Edits to a minibinder against a cyanobacterial anti-sigma factor antagonist

The target was an anti-sigma factor antagonist from Cyanobacteriota.

Target sequence: MPGFDKVSPLRIDREIGQHCQIFRLSGIFDVFSVPTFCRVLEKSVEENPRNSILDFTDVDLIDSSSFGVLVDLCKKIQKNGGTLQIVGSPRVARVIQCLRLEQFLSLQPSVDAALRNLEKS

Starting binder sequence: SFWEKLAELMQELKKNPEAFDELKKFIEKFSKEYGGFDPKEIKKMLKAIDKKDFKAVRKYYSKIFRLL

The two are predicted to dock like this:
């Protein structure tokens, strides 16, 4: 039963590292979770504007509204001098490639790779 | 932002029947400005909005806008 399976609402676990914030997302990232995402992420970025890593590995669903808001957040962080890196599954990577957003969204294969990328700065 | 407004309107449908009219205007404007979406599915969504049928609106929203 596609699209009607029992899946978890969006869950966001925030972890503060030495040089960044790591947000681990799981469940459904869709139009109904956008307000929760915006409230958590925008507030966290304002409090610590440096570097953010969003881990989408356990996200089961993304729609156009949620992805559009993600791009808007990325632009806001970059304008303020910070960085945003996306960690995702091959499915997420394919969406970014299909939308031609690779130059806009820094995609990494793992949180470890994203952390190593920050150390080069 | 555009996407944040769409999300707000979809959320309001659960609580406020007046949001259906606002969502209709928004989707009509969106479909004219952003190509690449199936016009038949947009029409079905607009019909569901006219009927104020939240479950159907959610169904067609998902068919149109789901990326994964």

All structures were computed rather than measured, as was every judgment of whether an edit strengthened, weakened or preserved binding.

Design 1. The edit R66P replaced Arg66, which lay in the binder's C-terminal loop and packed against target Leu61. The variant was predicted to bind the target worse, and the starting design remained the running best. No reliable bound structure emerged. Proline lacks a backbone NH and restricts backbone rotation, so it may have kept the loop from lying properly along the target.

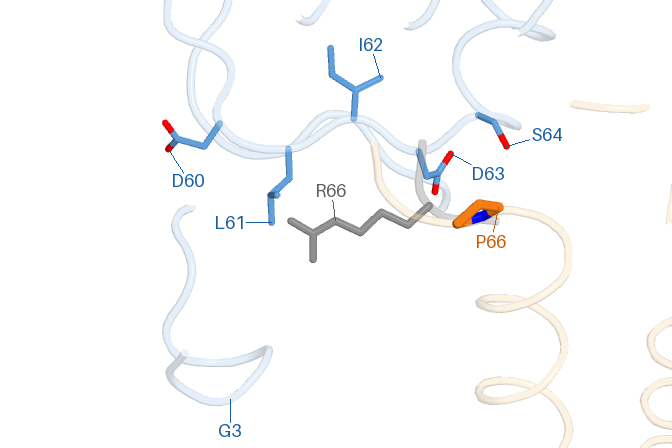
The R66P edit near target Leu61, Ile62, Asp63 and Ser64, with the old side chain in gray, the new one in orange and target residues in blue. Each close-up shows one of several predicted models, with close polar atoms joined by dashes; some don't hold up in repeat predictions, and the text doesn't count them.

Design 2. Q11V and L68F were made together. In the binder's first helix, Gln11 had touched target Phe32 and Pro35 and hydrogen-bonded to the Phe32 backbone. The terminal Leu68 had rested on target Leu61, Ile62, Arg91 and Val95, with a backbone hydrogen bond to Ile62. The variant was the stronger predicted binder and became the running best. Val11 gave up the hydrogen bond but retained the packing. Phe68 kept its backbone bond and traded Leu61 for target Asp60 and Val92, while binder Leu67 gained contact with target Ile62. Both edits plausibly suited these largely nonpolar surfaces, although their contributions could not be separated.

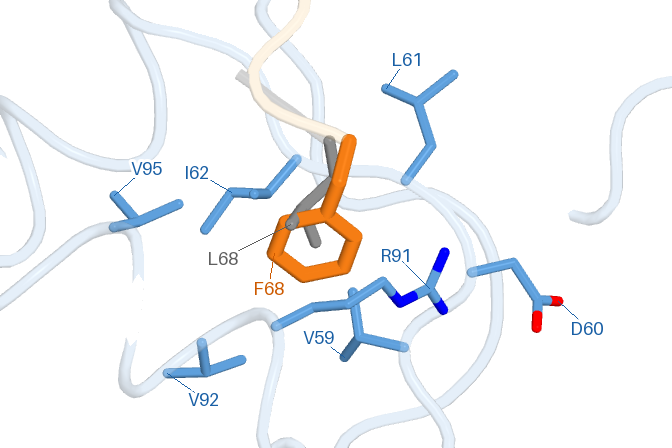
The L68F edit among target Asp60, Leu61, Ile62, Arg91, Val92 and Val95.

Design 3. This design combined M10N and L67F. Met10, in the binder's first helix, had packed against target Val31 and Phe32. Leu67, in the terminal loop, had contacted target Ile62, Asp63, Ser64, Phe67 and Val95 and formed a backbone hydrogen bond with Ile62. The result was a steep decline in predicted binding, and the pair was discarded. The complex could not be modelled with confidence. Asparagine may have been too short and polar for its hydrophobic partners, or phenylalanine too bulky for the space around position 67.

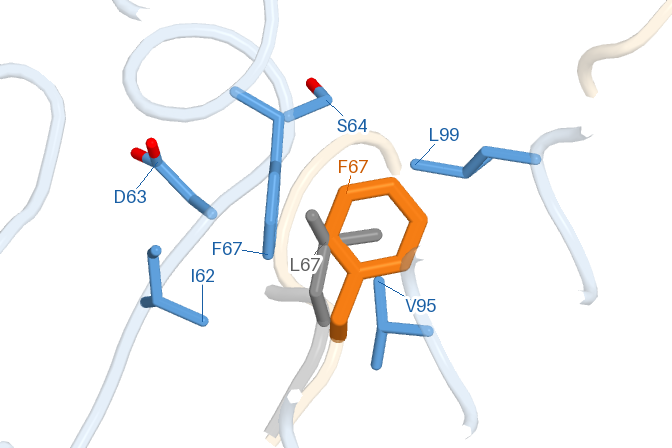
The L67F edit beside target Ile62, Asp63, Ser64, Phe67, Val95 and Leu99.

Design 4. F54M and F65L each removed an aromatic ring from the binder's fourth helix. Phe54 had lain against target Phe32, and Phe65 had packed on target Ser64 and hydrogen-bonded to it through the backbone. Introduced into the running best, the edits produced a large loss in computed binding and were not retained. The binder's placement was left uncertain. Although both replacements were hydrophobic, the rings may have provided shape needed at the interface or in the binder's own fold.

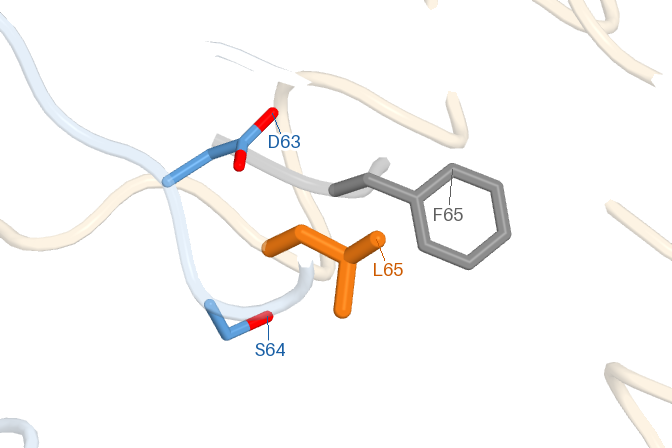
The F65L edit next to target Asp63 and Ser64.

Design 5. A7M lengthened a first-helix side chain that touched target Val34. It was paired with F68S, which removed the ring lying against target Asp60, Ile62, Arg91, Val92 and Val95. This variant was predicted to bind far worse and was set aside. It yielded no dependable bound arrangement. Serine probably left the nonpolar patch around Val92 and Val95 uncovered, but crowding by binder Met7 could also have contributed.

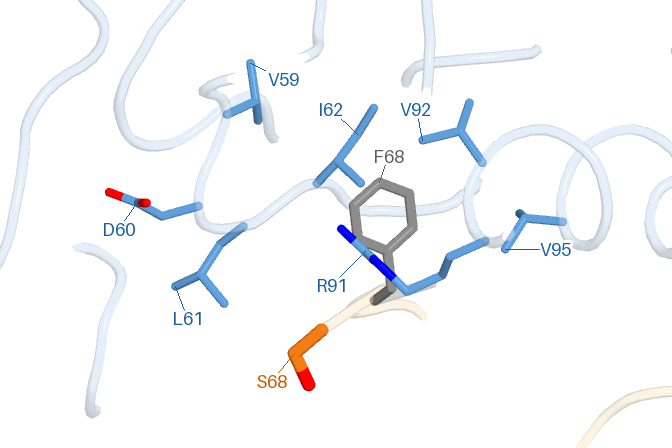
The F68S edit among target Asp60, Ile62, Arg91, Val92 and Val95.

Design 6. E4S and M10W both fell in the binder's first helix, where Glu4 sat near the like charge of target Asp72 and Met10 contacted target Val31 and Phe32. The variant was a much weaker predicted binder than the running best, which stayed unchanged. There was no trustworthy complex to inspect. Any benefit from removing the charge may have been outweighed by the bulk of tryptophan or by the poor helix-forming tendency of serine.

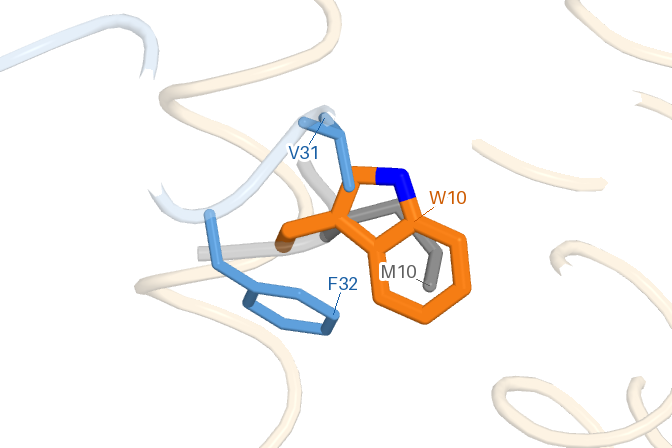
The M10W edit beside target Val31 and Phe32.

Design 7. E4L, made alone, replaced the binder glutamate that lay close to target Asp72. It brought an improvement in predicted binding and was carried forward. Leu4 packed against target Val69. The likely explanation was that leucine both relieved the repulsion between two acids and added a nonpolar contact, while remaining well suited to a helix.

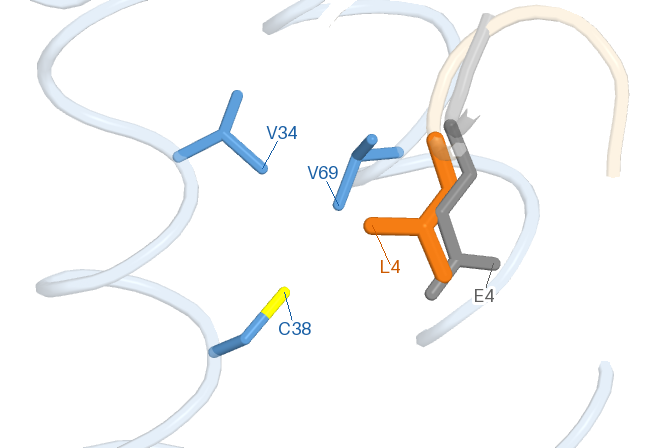
The E4L edit near target Val34, Cys38 and Val69.

Design 8. F65T placed a small, branched, polar residue at the end of the binder's fourth helix, where Phe65 had packed on and hydrogen-bonded to target Ser64. The edit produced a loss in computed binding and was dropped. Thr65 preserved the Ser64 interactions, but binder Leu4 lost contact with target Val69, and binder Tyr61 lost both its packing and its hydrogen bond with target Asp63. These indirect changes suggested that the ring helped position other interface residues, a role that leucine in design 4 may also have failed to fill.

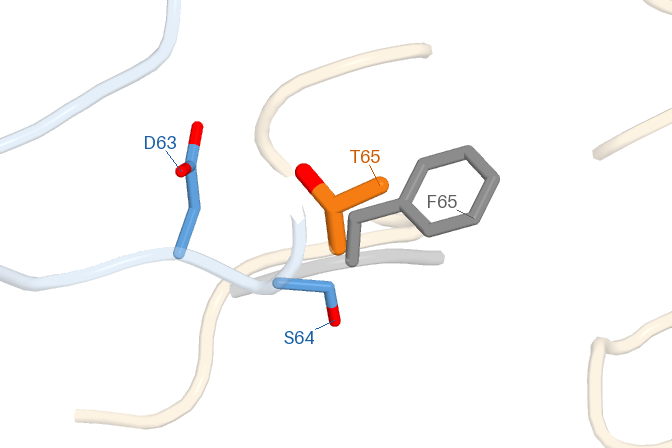
The F65T edit next to target Asp63 and Ser64.

Design 9. L67M exchanged the binder leucine that sat among target Ile62, Asp63, Ser64, Phe67 and Val95 for an unbranched side chain of similar size. The variant was expected to bind worse, so Leu67 was kept. Met67 touched the same residues and retained the backbone bond to Ile62, so the contacts did not explain the difference. Leucine may have fitted more snugly or lost less flexibility on binding.

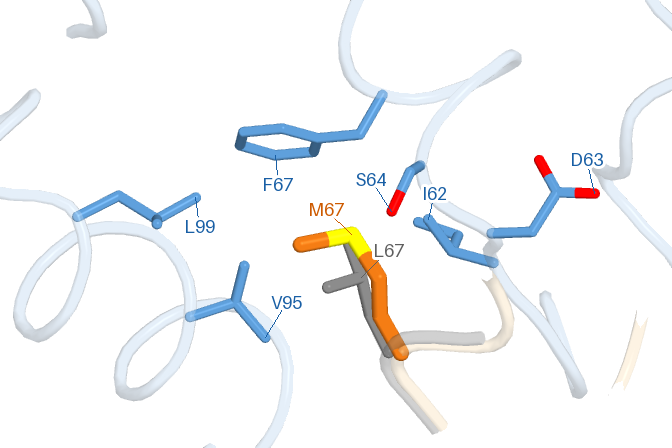
The L67M edit beside target Ile62, Asp63, Ser64, Phe67 and Val95.

Design 10. W3L and K14V shortened side chains toward opposite ends of the binder's first helix. Trp3 had covered target Ser64, Ser65 and Gly68, and Lys14 had packed against target Phe32. The variant was by far the weaker predicted binder and was not pursued. No confident docking was obtained. Small target residues such as serine and glycine leave a shallow surface that a broad indole ring can cover, and leucine may have fallen short there. Valine may equally have lacked the reach of lysine.

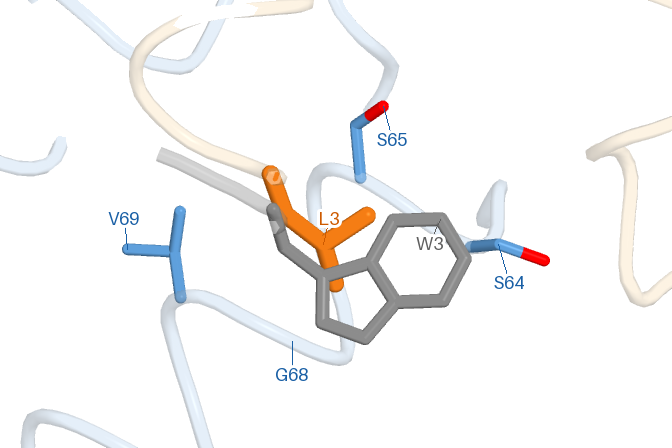
The W3L edit near target Ser64, Ser65, Gly68 and Val69.

Design 11. F37Y added a hydroxyl group to a binder loop residue that had no consistent contact with the target. An improvement in modelled binding followed, and this design became the running best. Tyr37 only grazed target Ser64, which offered little explanation for the gain. The hydroxyl may have suited a partly exposed site near the polar serine.

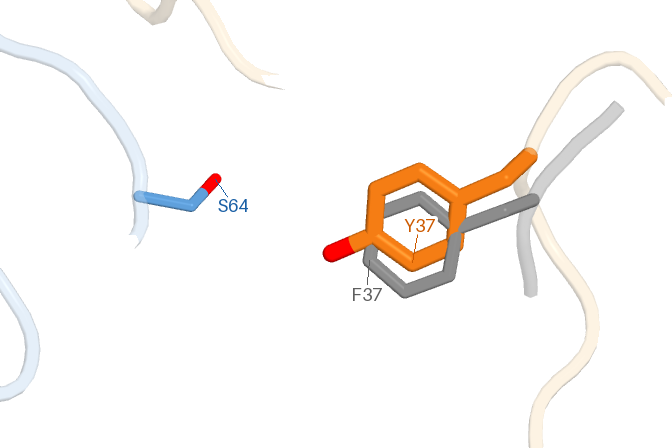
The F37Y edit near target Ser64.

Design 12. A7V was combined with K47E. Ala7, in the binder's first helix, had touched only target Val34, while Lys47, in the third helix, made no lasting contact with the target. Introduced into the running best, the pair produced a gain in predicted binding, and both edits were carried forward. Val7 reached target Val31 and Pro35 as well as Val34, whereas Glu47 still made no steady contact. A compact valine plausibly filled space that the longer methionine of design 5 may have overfilled, but an effect of the charge reversal could not be excluded.

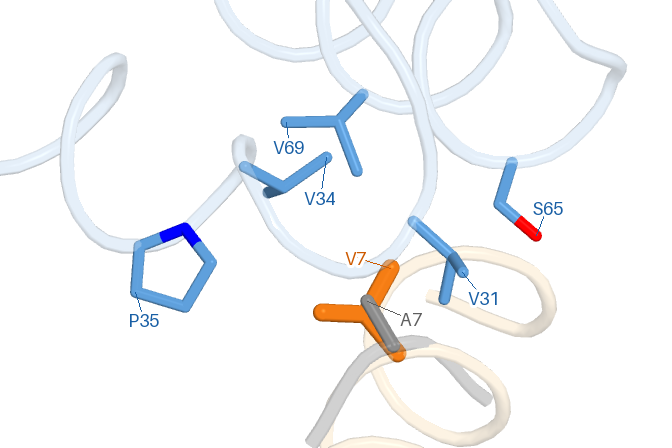
The A7V edit among target Val31, Val34 and Pro35.

Design 13. R66P was made again, now in the current running best, where binder Arg66 still lay against target Leu61. The variant was predicted to bind far worse and was discarded. This time a complex was obtained, with the binder displaced. Pro66 left Leu61 and formed a backbone hydrogen bond with target Ser64. Binder Trp3 exchanged target Ser64 for Val69, and binder Phe68 gained contact with target Ser64 and a hydrogen bond to target Arg91. However, binder Met10 separated from target Phe32, and binder Val11 from target Pro35. A stiffened loop apparently pulled the first helix out of position, and the new contacts did not compensate.

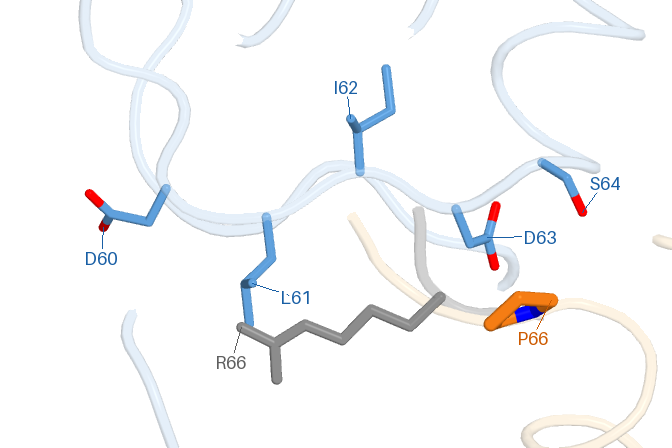
The R66P edit near target Asp60, Leu61, Ile62, Asp63 and Ser64.

Design 14. L67Q put an amide in place of the binder leucine contacting target Ile62, Asp63, Ser64, Phe67 and Val95. The variant was a much weaker predicted binder, and the running best was unchanged. Gln67 kept the backbone bond to Ile62 and most of the packing, reached target Leu99, and hydrogen-bonded to Ser64 instead of packing on it. That bond probably did not repay the cost of removing water from an amide in a largely hydrophobic pocket.

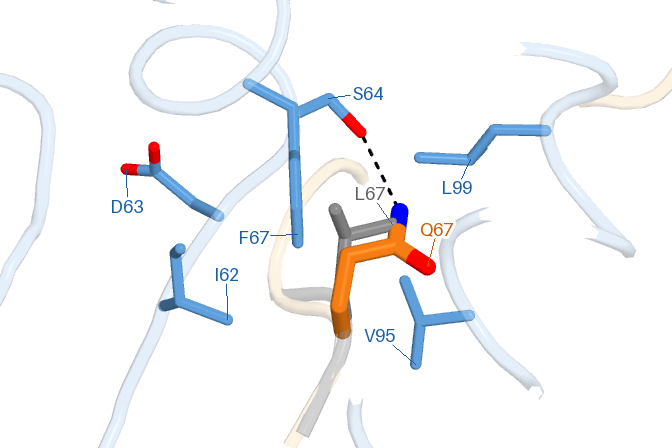
The L67Q edit beside target Ile62, Ser64, Phe67, Val95 and Leu99.

Design 15. L67P altered the same binder leucine, which both occupied that pocket and paired its backbone with target Ile62. The edit led to a sharp decline in computed binding and was not kept. No bound structure could be assigned with confidence. Proline probably reached too little of the pocket and disturbed the backbone geometry needed for the pairing.

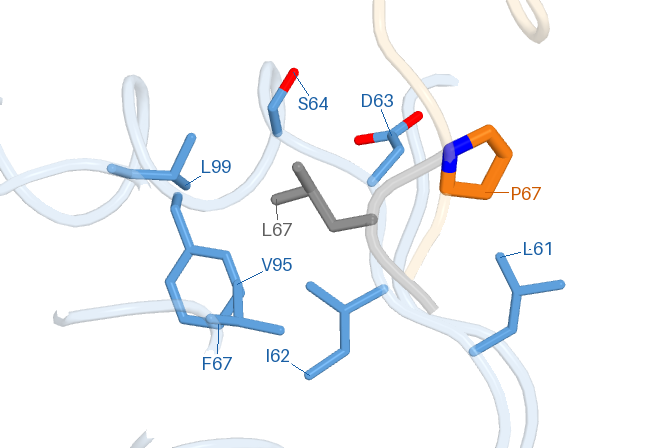
The L67P edit near target Ile62, Asp63, Ser64, Phe67 and Val95.

Design 16. R58G and R66N removed two binder arginines. Arg58, in the fourth helix, had packed against target Phe32, and Arg66 against target Leu61. Together the edits produced a large loss in predicted binding and were dropped. Asn66 still touched Leu61, but Gly58 only brushed target Phe4, and binder Val11 also lost contact with Phe32. Uncovering Phe32 and loosening the helix with glycine were plausible causes, although Asn66 may have shared the responsibility.

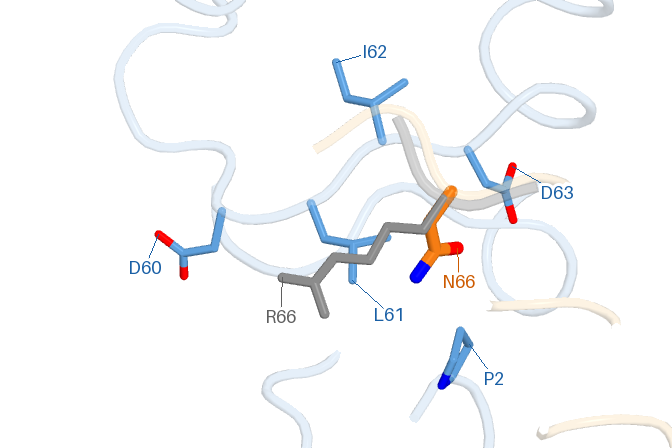
The R66N edit near target Asp60, Leu61, Ile62 and Asp63.

Design 17. Y61H changed the fourth-helix binder tyrosine that packed on target Val31 and Asp63 and hydrogen-bonded to target Asp63 and Ser65. The variant was predicted to bind worse and was not retained. His61 kept the Val31 contact and the Ser65 bond but lost both interactions with Asp63. Binder Val7 also lost target Pro35, and binder Val11 lost target Phe32. Histidine was probably too short to bridge both polar partners, and the first helix may have settled less closely as a result.

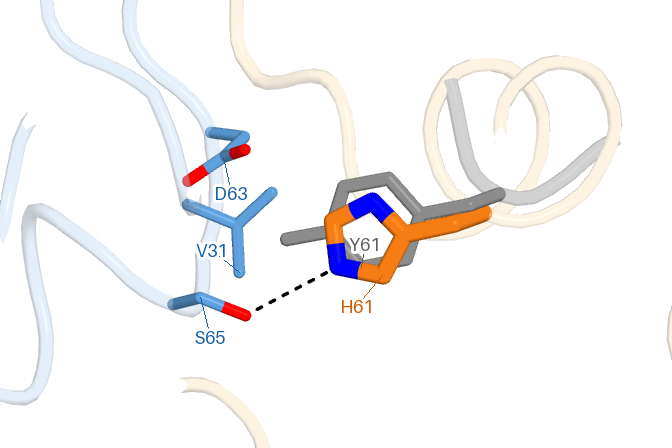
The Y61H edit beside target Val31, Asp63 and Ser65.

Design 12 was the best overall. It carried E4L, A7V, Q11V, F37Y, K47E and L68F, had a confidently modelled interface, and was predicted to bind far better than the starting design.

Final binder sequence: SFWLKLVELMVELKKNPEAFDELKKFIEKFSKEYGGYDPKEIKKMLEAIDKKDFKAVRKYYSKIFRLF

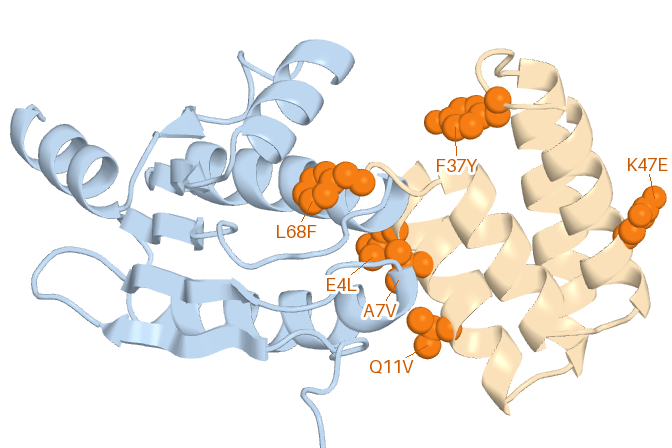
The whole final complex, with the target in pale blue, the binder in pale orange and the side chains that differ from the start as orange spheres.

The predictions favored broad nonpolar coverage of the helical patch formed by target Val31, Phe32, Val34 and Pro35. Binder Val7, Met10 and Val11 supplied this, with Phe54 and the long side chains of Lys14 and Arg58 also packing around Phe32. Nearby, the preferred binder had a large ring at position 3 over target Ser64, Ser65 and Gly68, and a leucine at position 4 against target Val69, in place of an acid near target Asp72. Apart from position 4, the evidence for these choices came from paired edits.

Along the target loop from Asp60 to Asp63 and the adjoining helix, the predictions favored binder Tyr61 for hydrogen bonds to target Asp63 and Ser65, and binder Phe65 beside target Ser64. Tyrosine was also preferred to phenylalanine at binder position 37. The binder's tail did best with Leu67 in the pocket lined by target Ile62, Phe67 and Val95, and Phe68 reaching target Val92 and Val95, both with backbone bonds to Ile62. The predictions disfavored proline at binder position 66 or 67, a polar or more flexible substitute for Leu67, and smaller residues at positions 61 and 65.